Reviewing a nanobody against an actinomycete redoxin domain: what each change did at the interface

The surface in question is a mostly greasy patch on a redoxin domain-containing protein from Actinomycetes, made of a helix that presents a tryptophan, neighbouring strands, and a loop that mixes polar and apolar residues. The binder is a nanobody, and it covers this patch with all three CDRs and a little framework. Every structure and every outcome below was computed by a structure prediction model; nothing was measured in an assay. Residues are numbered sequentially along each chain as shown, not by an antibody scheme.

Target sequence: IRGLHCPVCRKQLSELDKRLTDLREAGVGRVVAVSMESAERSAQLVEQWHLDNLPVAHGLSEEAARDWGLHLSHAIKDGEPDVFNEPGMFVLDQDGTLFWSSVASMPFGRPAVDDLIAGLRFVQKHDYPARGAA

Starting binder sequence: QVQLVESGGRLVQTGGSLRLSCAASGDISSIYLEGWFRQAPGKEREFVAAILVSLGVTYYADSVAGRFTISRDNAKNTVALQMNSLKPEDTAIYYCAANKFIGRGRYYKYWGQGTQVTVSS

Folding the sequences together gives this model.
């Protein structure tokens, strides 16, 4: 996620926090949100957004963000960090291999939580393989 | 190209410990995943452990959970497998493996040559 300055991230994480049981039932064992935010701003984010159940990690490096294929942005207004990552979602298999990804250059156009859960349920029900491996 | 070289395989007694190491070289930028696999004679290669390079998240096969520990030294670009409480069933050739983020499905693209681990009764 982009960080504390992002209301779209707030909406997405608030919904994910409420839907962890649905994700577990769809076969997801671990969920974590990650940002380049400092420990202090990440703690503010968790408190202000009432993320009581969703683990939130902080301190993603620029190098790590680039290695995962995330876009980076510079601040364009007050309240934004000097550098931060744009959104990405990564679903990994139990051996760490990539199963499903979505990467955006904008705060918009993220997978909807309902679509993610429905897709994961389909995958679980039909033993659907990872795609996009060509 | 990515080159992976394992070291540290040897003969060890049941209940003993052994540390394997894997050095990565070549075009190692964008490696996100490193792991260990093993293959015993007459058996298929099986997953042992993996680590996400930048996040440090680890994965273990049920057969080794609690006995083996995977770790990574990002400065040296090496990954290690600490193997404790070794059993004869752990006897195998151990392979280091890796993938970059452009991953294809459920496989590791880059593989080492393997190092033999033998656990005596």
């Amino acid at each position: 996620i982009r960080g504390l300055h992002c209301p779209v991230c707030r909406k997405q994480l608030s919904e994910l926090d409420k839907r962890l049981t649905d994700l577990r039932e769809a076969g997801v064992g671990r969920v974590v949100a990650v940002s380049m935010e400092s420990a202090e701003r990440s703690a503010q984010l968790v408190e202000q957004w009432h993320l009581d159940n969703l683990p939130v990690a902080h301190g993603l490096s620029e190098e790590a963000a680039r290695d995962w294929g995330l876009h980076l942005s510079h601040a364009i207004k007050d309240g934004e960090p000097d550098v931060f990552n744009e959104p990405g979602m990564f679903v990994l298999d139990q051996d760490g291999t990539l199963f499903w990804s979505s990467v955006a250059s904008m705060p918009f156009g993220r997978p909807a939580v309902d679509d993610l859960i429905a897709g994961l349920r389909f995958v679980q029900k039909h033993d659907y393989p990872a795609r996009g491996a060509a | 190209q990515v080159q992976l070289v394992e070291s540290g395989g040897r003969l060890v007694q049941t209940g003993g410990s052994l540390r394997l190491s894997c050095a990565a070289s070549g075009d190692i930028s964008s490696i996100y995943l490193e792991g260990w696999f093993r293959q015993a004679p007459g058996k298929e290669r099986e997953f042992v452990a993996a680590i996400l390079v930048s996040l440090g998240v680890t994965y273990y096969a049920d057969s080794v959970a609690g006995r083996f520990t995977i770790s990574r030294d990002n400065a040296k670009n090496t990954v290690a497998l600490q193997m404790n409480s070794l059993k004869p069933e752990d006897t195998a050739i151990y392979y280091c493996a890796a993938n970059k983020f452009i991953g294809r499905g459920r496989y590791y693209k880059y593989w080492g040559q393997g190092t033999q681990v033998t656990v005596s009764s």

In the starting design, the binder's Y32 (CDR1), L52 and L55 (CDR2) and F101 (CDR3) all leaned on the target's W68. L52 also reached L92, and F101 reached F90 and L98. Around the target's 94–97 loop, Y59 sat against Q94 and G96, L33 against G96 and T97, and framework F47 against D95. In CDR3, the Y108 side chain hydrogen-bonded to the backbone of D95, and that of R104 to the backbone of A133. Each variant below was built on the best design so far.

The first variant carried two CDR2 changes, L55F and Y59F. Regarding the target, it was predicted to be a better binder than the starting design, and it was carried forward. L55 had touched only W68, whereas F55 also reached V34 and L60. F59 kept Q94 and G96 and added L92. The larger apolar ring at 55 probably suited those greasy neighbours, but the two changes came together and can't be credited separately.

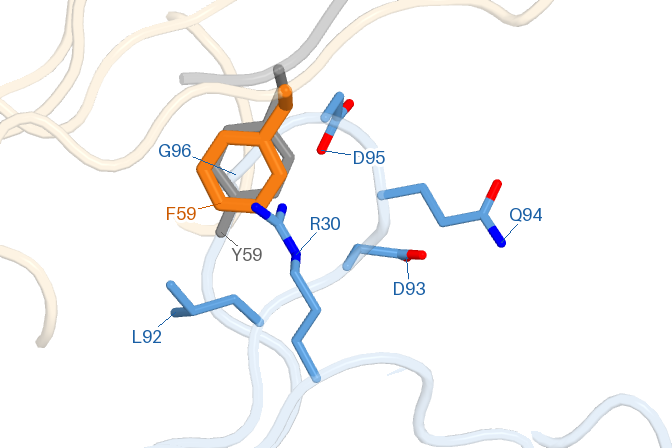
Y59F, with the old side chain in gray, the new one in orange and the target's residues, including L92, Q94 and G96, in blue. Dashes in these pictures mark polar contacts in a single prediction; the description keeps to bonds found in a majority of the models.

The next variant combined L52I, F55Y and F59Y in CDR2 with Y108L in CDR3. Relative to the best design so far, it probably binds far worse, so it was dropped. The model could not place this binder reliably, which leaves no new contacts to read. What was put at risk is clear: L52 on W68 and L92, the two phenylalanines, and Y108's hydrogen bond to the D95 backbone. Which loss mattered most is not.

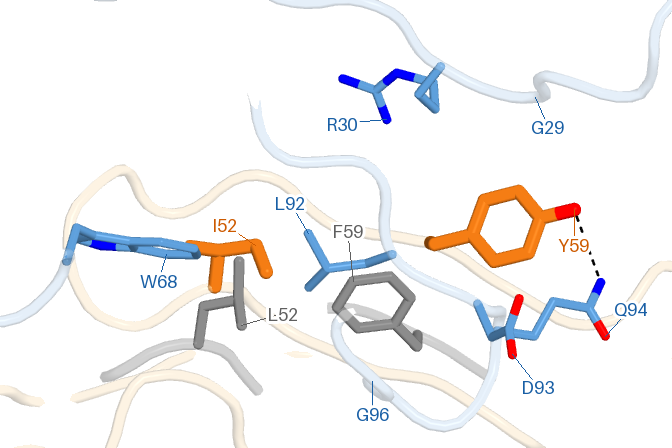
F59Y and L52I, drawn with target residues W68, L92, Q94 and G96.

Next came S54G and F59Y, both in CDR2. All told, this variant was predicted to bind the target more weakly, and it was set aside. S54 had only grazed A64 and W68, and G54 kept just the brush with A64. Y59 held Q94 and G96 but lost L92, perhaps because a hydroxyl is less at home beside a leucine. New hydrogen bonds, from the backbones of S30 and V53 to D67 and W68 and from the Y32 side chain to the L98 backbone, did not make up the difference.

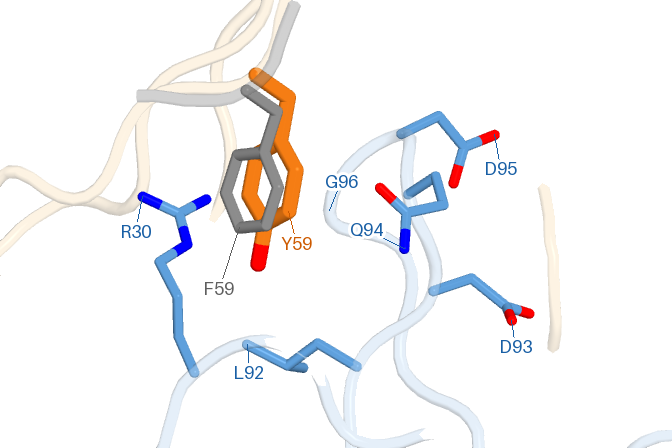
F59Y, shown beside target residues L92, Q94, D95 and G96.

A four-change variant followed: F55Y and F59D in CDR2, R106F and Y107L in CDR3. In the model it engaged the target far less strongly than the best design so far, and it was not kept. No trustworthy pose came out. R106 had been hydrogen-bonding to the backbones of L98 and R131 and resting on L98, A130 and A133. Phenylalanine cannot replace those side-chain hydrogen bonds, and D59 would put a charge where a greasy ring had met L92. Either could have contributed.

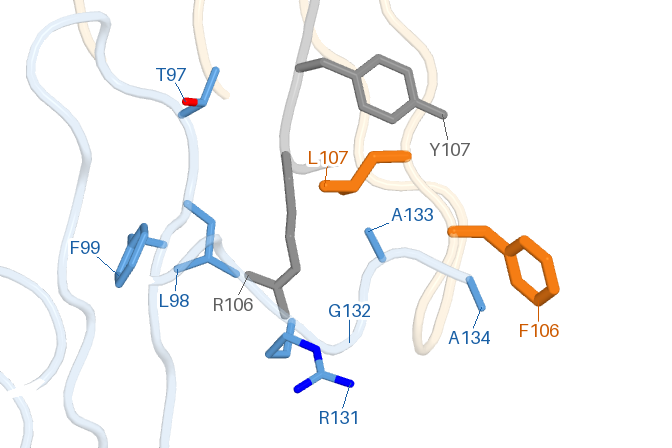
R106F and Y107L, the variant laid onto the earlier design's pose, near target residues L98, R131 and A133.

Three CDR2 changes came next: S54L, F55W and F59S. Once they are introduced, the binder becomes a weaker one by prediction, and the design was left as it was. L54 settled on A64, and W55 kept all three of F55's partners, V34, L60 and W68. S59, however, exchanged its contacts with L92, Q94 and G96 for a hydrogen bond to the Q94 backbone, and L52 came away from W68. The small polar side chain at 59 is a plausible weak point, though not an isolated one.

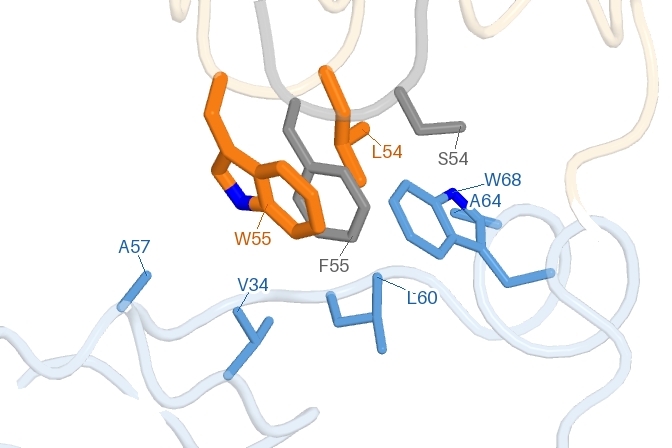
F55W and S54L, with target residues V34, L60, A64 and W68.

The next variant paired V57I in CDR2 with G103R and R104P in CDR3. I'd call it a predicted winner for binding the target, and it became the new best design so far. I57 brushed V32 as well as R30, and R103 lightly touched L98 and A134. R104 had lost its steady contact by this stage, while P104 rested on L98. R106 let go of A133 in exchange. The added apolar contact may have helped, but these are small shifts and the three changes can't be separated.

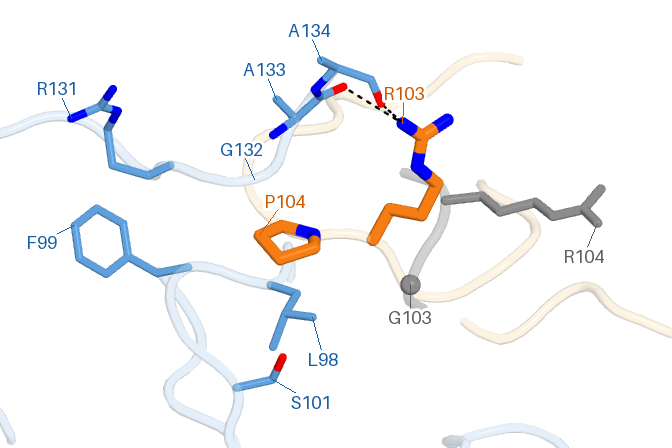
R104P and G103R, the old binder laid onto the new pose, near target residues L98, A133 and A134.

Three more CDR2 changes were then combined: F55S, T58N and F59Y. Regarding the target, this variant was predicted to be a far worse binder than the best design so far, and it was rejected. S55 touched nothing steadily, giving up V34, L60 and W68, and Y32 also came off W68. N58 kept the backbone hydrogen bond to R30. Y59 traded L92 for R30. Serine is probably too small and polar to fill the greasy pocket F55 had occupied.

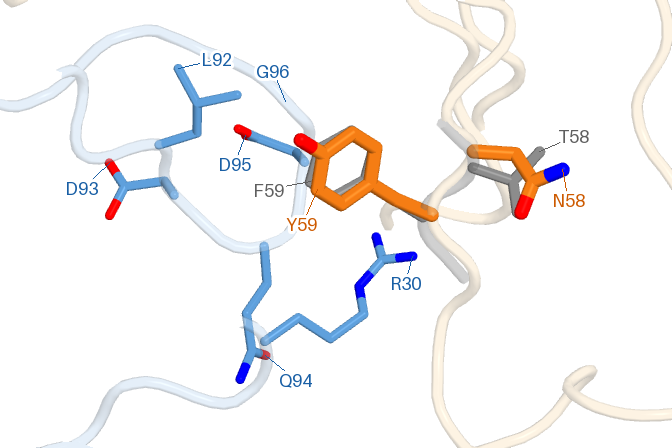
F59Y and T58N, with target residues R30, L92, Q94 and G96.

I57D and F59D in CDR2 were joined by Y108H in CDR3. Relative to the best design so far, this variant probably binds far worse, and it went no further. D57 formed a salt bridge with R30, and D59 met R30 and hydrogen-bonded to Q94. Even so, the binder shifted, H108 lost its hold on D95 and T97, and L33, F47 and I102 each gave up a contact. One likely cost is losing F59's apolar contact with L92, which the new polar contacts could not repay.

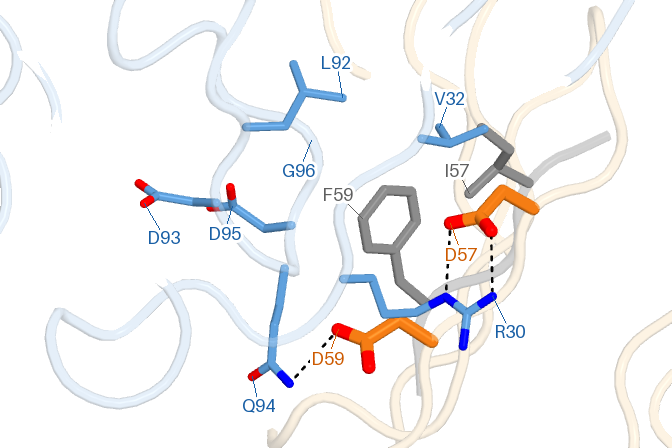
F59D and I57D, beside target residues R30, V32, L92 and Q94.

The following variant held F55K in CDR2 with G105A and Y108V in CDR3. All told, it was predicted to bind the target far more weakly, and it was discarded. Its pose could not be trusted. Before the change, F55 filled the space by V34, L60 and W68, G105 shared a backbone-to-backbone hydrogen bond with L98, and Y108 held the D95 backbone. A charged lysine is a poor match for the apolar site at 55, though valine also removes Y108's hydrogen bond.

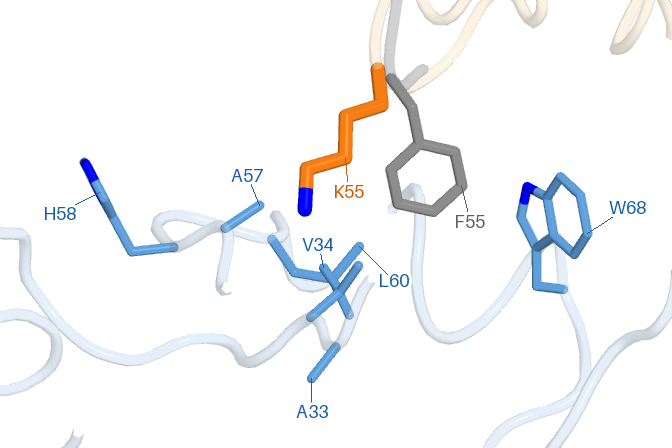
F55K, the variant laid onto the earlier design's pose, near target residues V34, L60 and W68.

Next, I28T in CDR1, S54L and F55L in CDR2, and N99L in CDR3 were made together. In the model this variant engaged the target more strongly than the best design so far, and it was carried forward. The binder shifted: L54 took over L60 and W68, L55 moved to V32 and A57, and L99 met T97. S30 hydrogen-bonded to D67, and Y32 to the L98 backbone. T28, like I28, had no steady contact. Two leucines may share this greasy surface better than one large ring, but the shift blurs the credit.

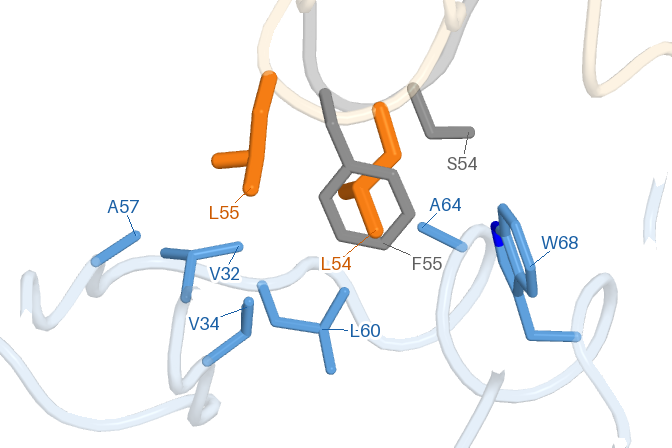
F55L and S54L, with target residues V32, A57, L60 and W68.

F59Y was then tried alone. Once it is introduced, the binder becomes a weaker one by prediction, so F59 stayed. F59 had touched R30, Q94, D95 and G96; Y59 kept only D95 and G96. Nearby, L55 swapped A57 for V34, and I57 picked up R30. With nothing else altered, the result belongs to this change: the added hydroxyl seems unwelcome here.

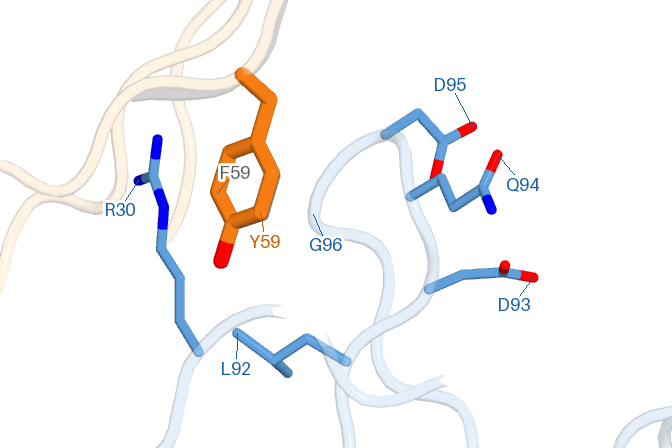
F59Y, beside target residues R30, Q94, D95 and G96.

Another single change followed, G105M in CDR3. I'd call it a predicted winner for binding the target, and it was carried forward. G105 had only skimmed L98 and S101, whereas M105 lay against L98, F99, W100 and S101. Y32 also reached L98, F59 regained L92, and P104 met W68. R106 lost its hydrogen bond and contact at A133. A long, apolar side chain probably gains more on this strand than R106 gave up.

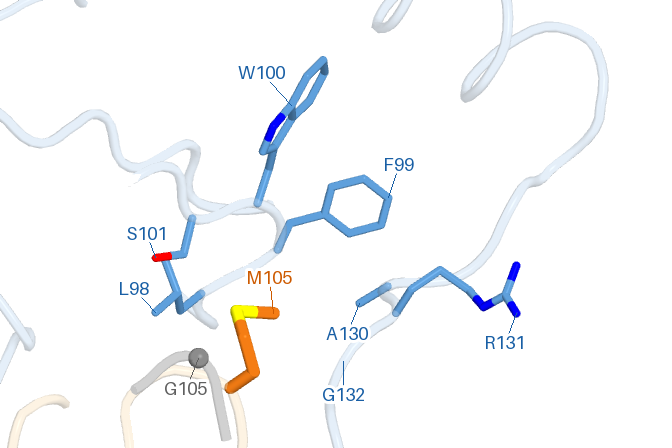
G105M, with target residues L98, F99, W100 and S101.

L52I, L54S and F59N in CDR2 were combined with P104S in CDR3. Regarding the target, this variant was predicted to be a far worse binder than the best design so far, and it was turned down. I52 and S54 merely grazed W68, N59 kept only a hydrogen bond to the Q94 backbone, and S104 left W68 and G69. Four apolar contacts thinned at once, which probably explains the loss without ranking them.

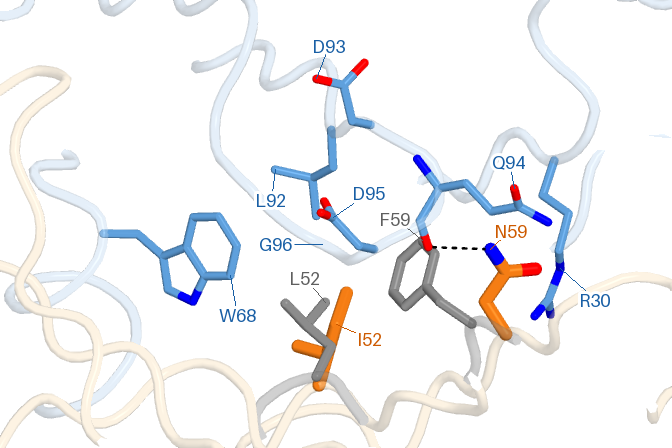
F59N and L52I, near target residues W68, L92, Q94 and G96.

The next combination was F59M in CDR2 with M105W and Y107H in CDR3. Relative to the best design so far, it probably binds far worse, and it was not adopted. M59 touched only G96. W105 left F99, W100 and S101 for G69, F90 and V103, with a hydrogen bond to the W68 backbone, and H107 gained T97. Y32 lost L98, and R103 lost its hydrogen bond to the A134 backbone. Tryptophan's bulk may have disturbed its surroundings, but M59 could share the blame.

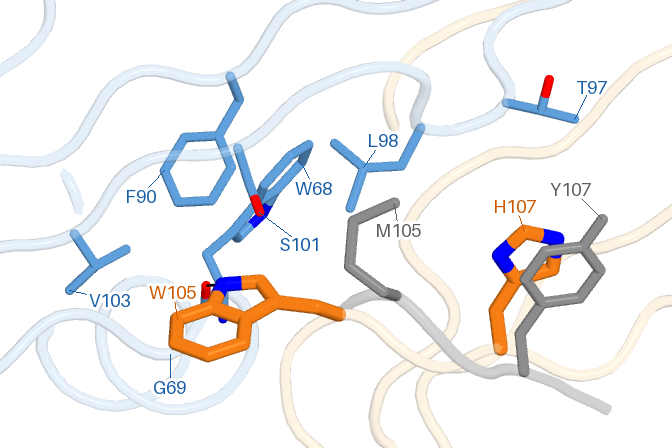
M105W and Y107H, with target residues W68, G69, F90 and L98.

L54I in CDR2 then joined F101R and P104G in CDR3. All told, this variant was predicted to bind the target far more weakly, and it was dropped. F101 had rested on D67, W68 and L98; R101 only brushed D67, despite the opposite charge. G104 touched nothing steadily, I54 exchanged L60 for A64, and the binder shifted, costing Y32 its hold on L98. Losing F101's apolar surface is a likely part of the cause.

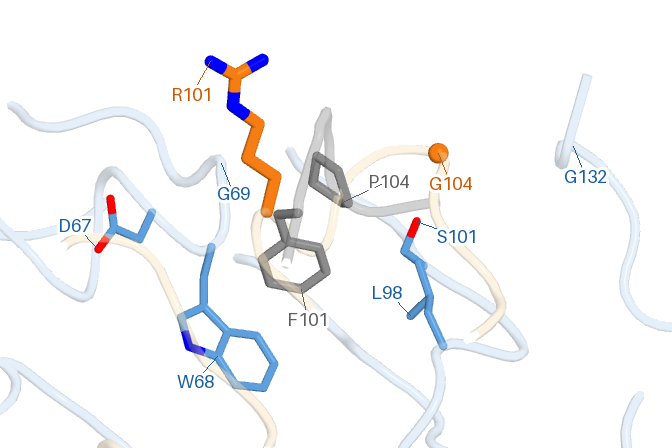
F101R and P104G, near target residues D67, W68, G69 and L98.

Y32L in CDR1 was tried alone. In the model it engaged the target far less strongly than the best design so far, and it was rejected. Y32 had contacted W68 and L98 and hydrogen-bonded to the L98 backbone. No dependable pose remained with L32. Leucine is apolar but has neither the ring nor the hydroxyl, so greasiness alone seems not to be enough.

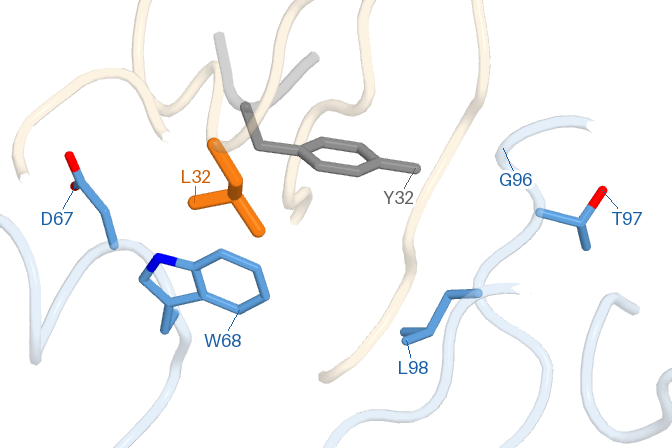
Y32L, with target residues W68 and L98.

Finally came Y32T in CDR1, T58S in CDR2 and P104A in CDR3. Once these are introduced, the binder becomes a far weaker one by prediction, and the design stayed put. T32 still met W68 but lost L98, S58 gave up its backbone hydrogen bond to R30, and A104 had no steady contact. The binder shifted, and L54 left L60 and W68. The small T32 probably holds this surface less well than tyrosine, though its share can't be isolated.

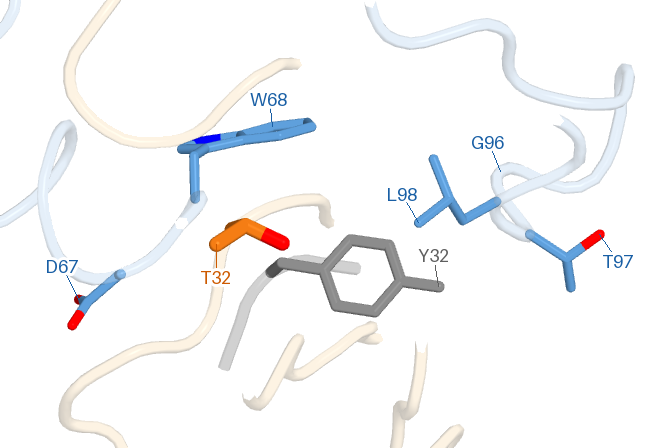
Y32T, with target residues D67, W68 and L98.

The best design overall is therefore the one that gained G105M, predicted to be a far stronger binder than the starting design.

Final binder sequence: QVQLVESGGRLVQTGGSLRLSCAASGDTSSIYLEGWFRQAPGKEREFVAAILVLLGITFYADSVAGRFTISRDNAKNTVALQMNSLKPEDTAIYYCAALKFIRPMRYYKYWGQGTQVTVSS

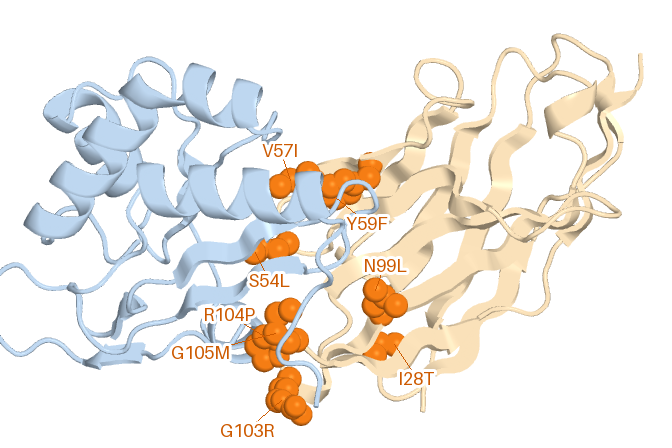
The whole final complex, target in pale blue and binder in pale orange, with side chains that differ from the start as orange spheres.

The predictions favor a binder that covers W68, L92 and L98 with apolar and aromatic side chains and uses a few hydrogen bonds at the edges. The clearest evidence comes from three positions changed alone. Position 32 wants tyrosine, which pairs a ring with a hydrogen bond to the L98 backbone; leucine failed badly there. Position 59 wants phenylalanine, since tyrosine was worse by itself, and aspartate, serine, asparagine and methionine appeared only in losing combinations. Position 105 wants methionine rather than glycine; tryptophan fared badly, but in company.

The rest is less certain because changes came together. Position 55 favors an apolar side chain, either phenylalanine or, beside L54, leucine; serine, lysine and tyrosine appeared only in losing sets. L52, L54, F101 and P104 look worth keeping, as does Y108, whose every replacement came in a far weaker variant. The main things to avoid are charged or small polar side chains facing the greasy patch, even when they offer a new salt bridge or hydrogen bond, as D57 and D59 did.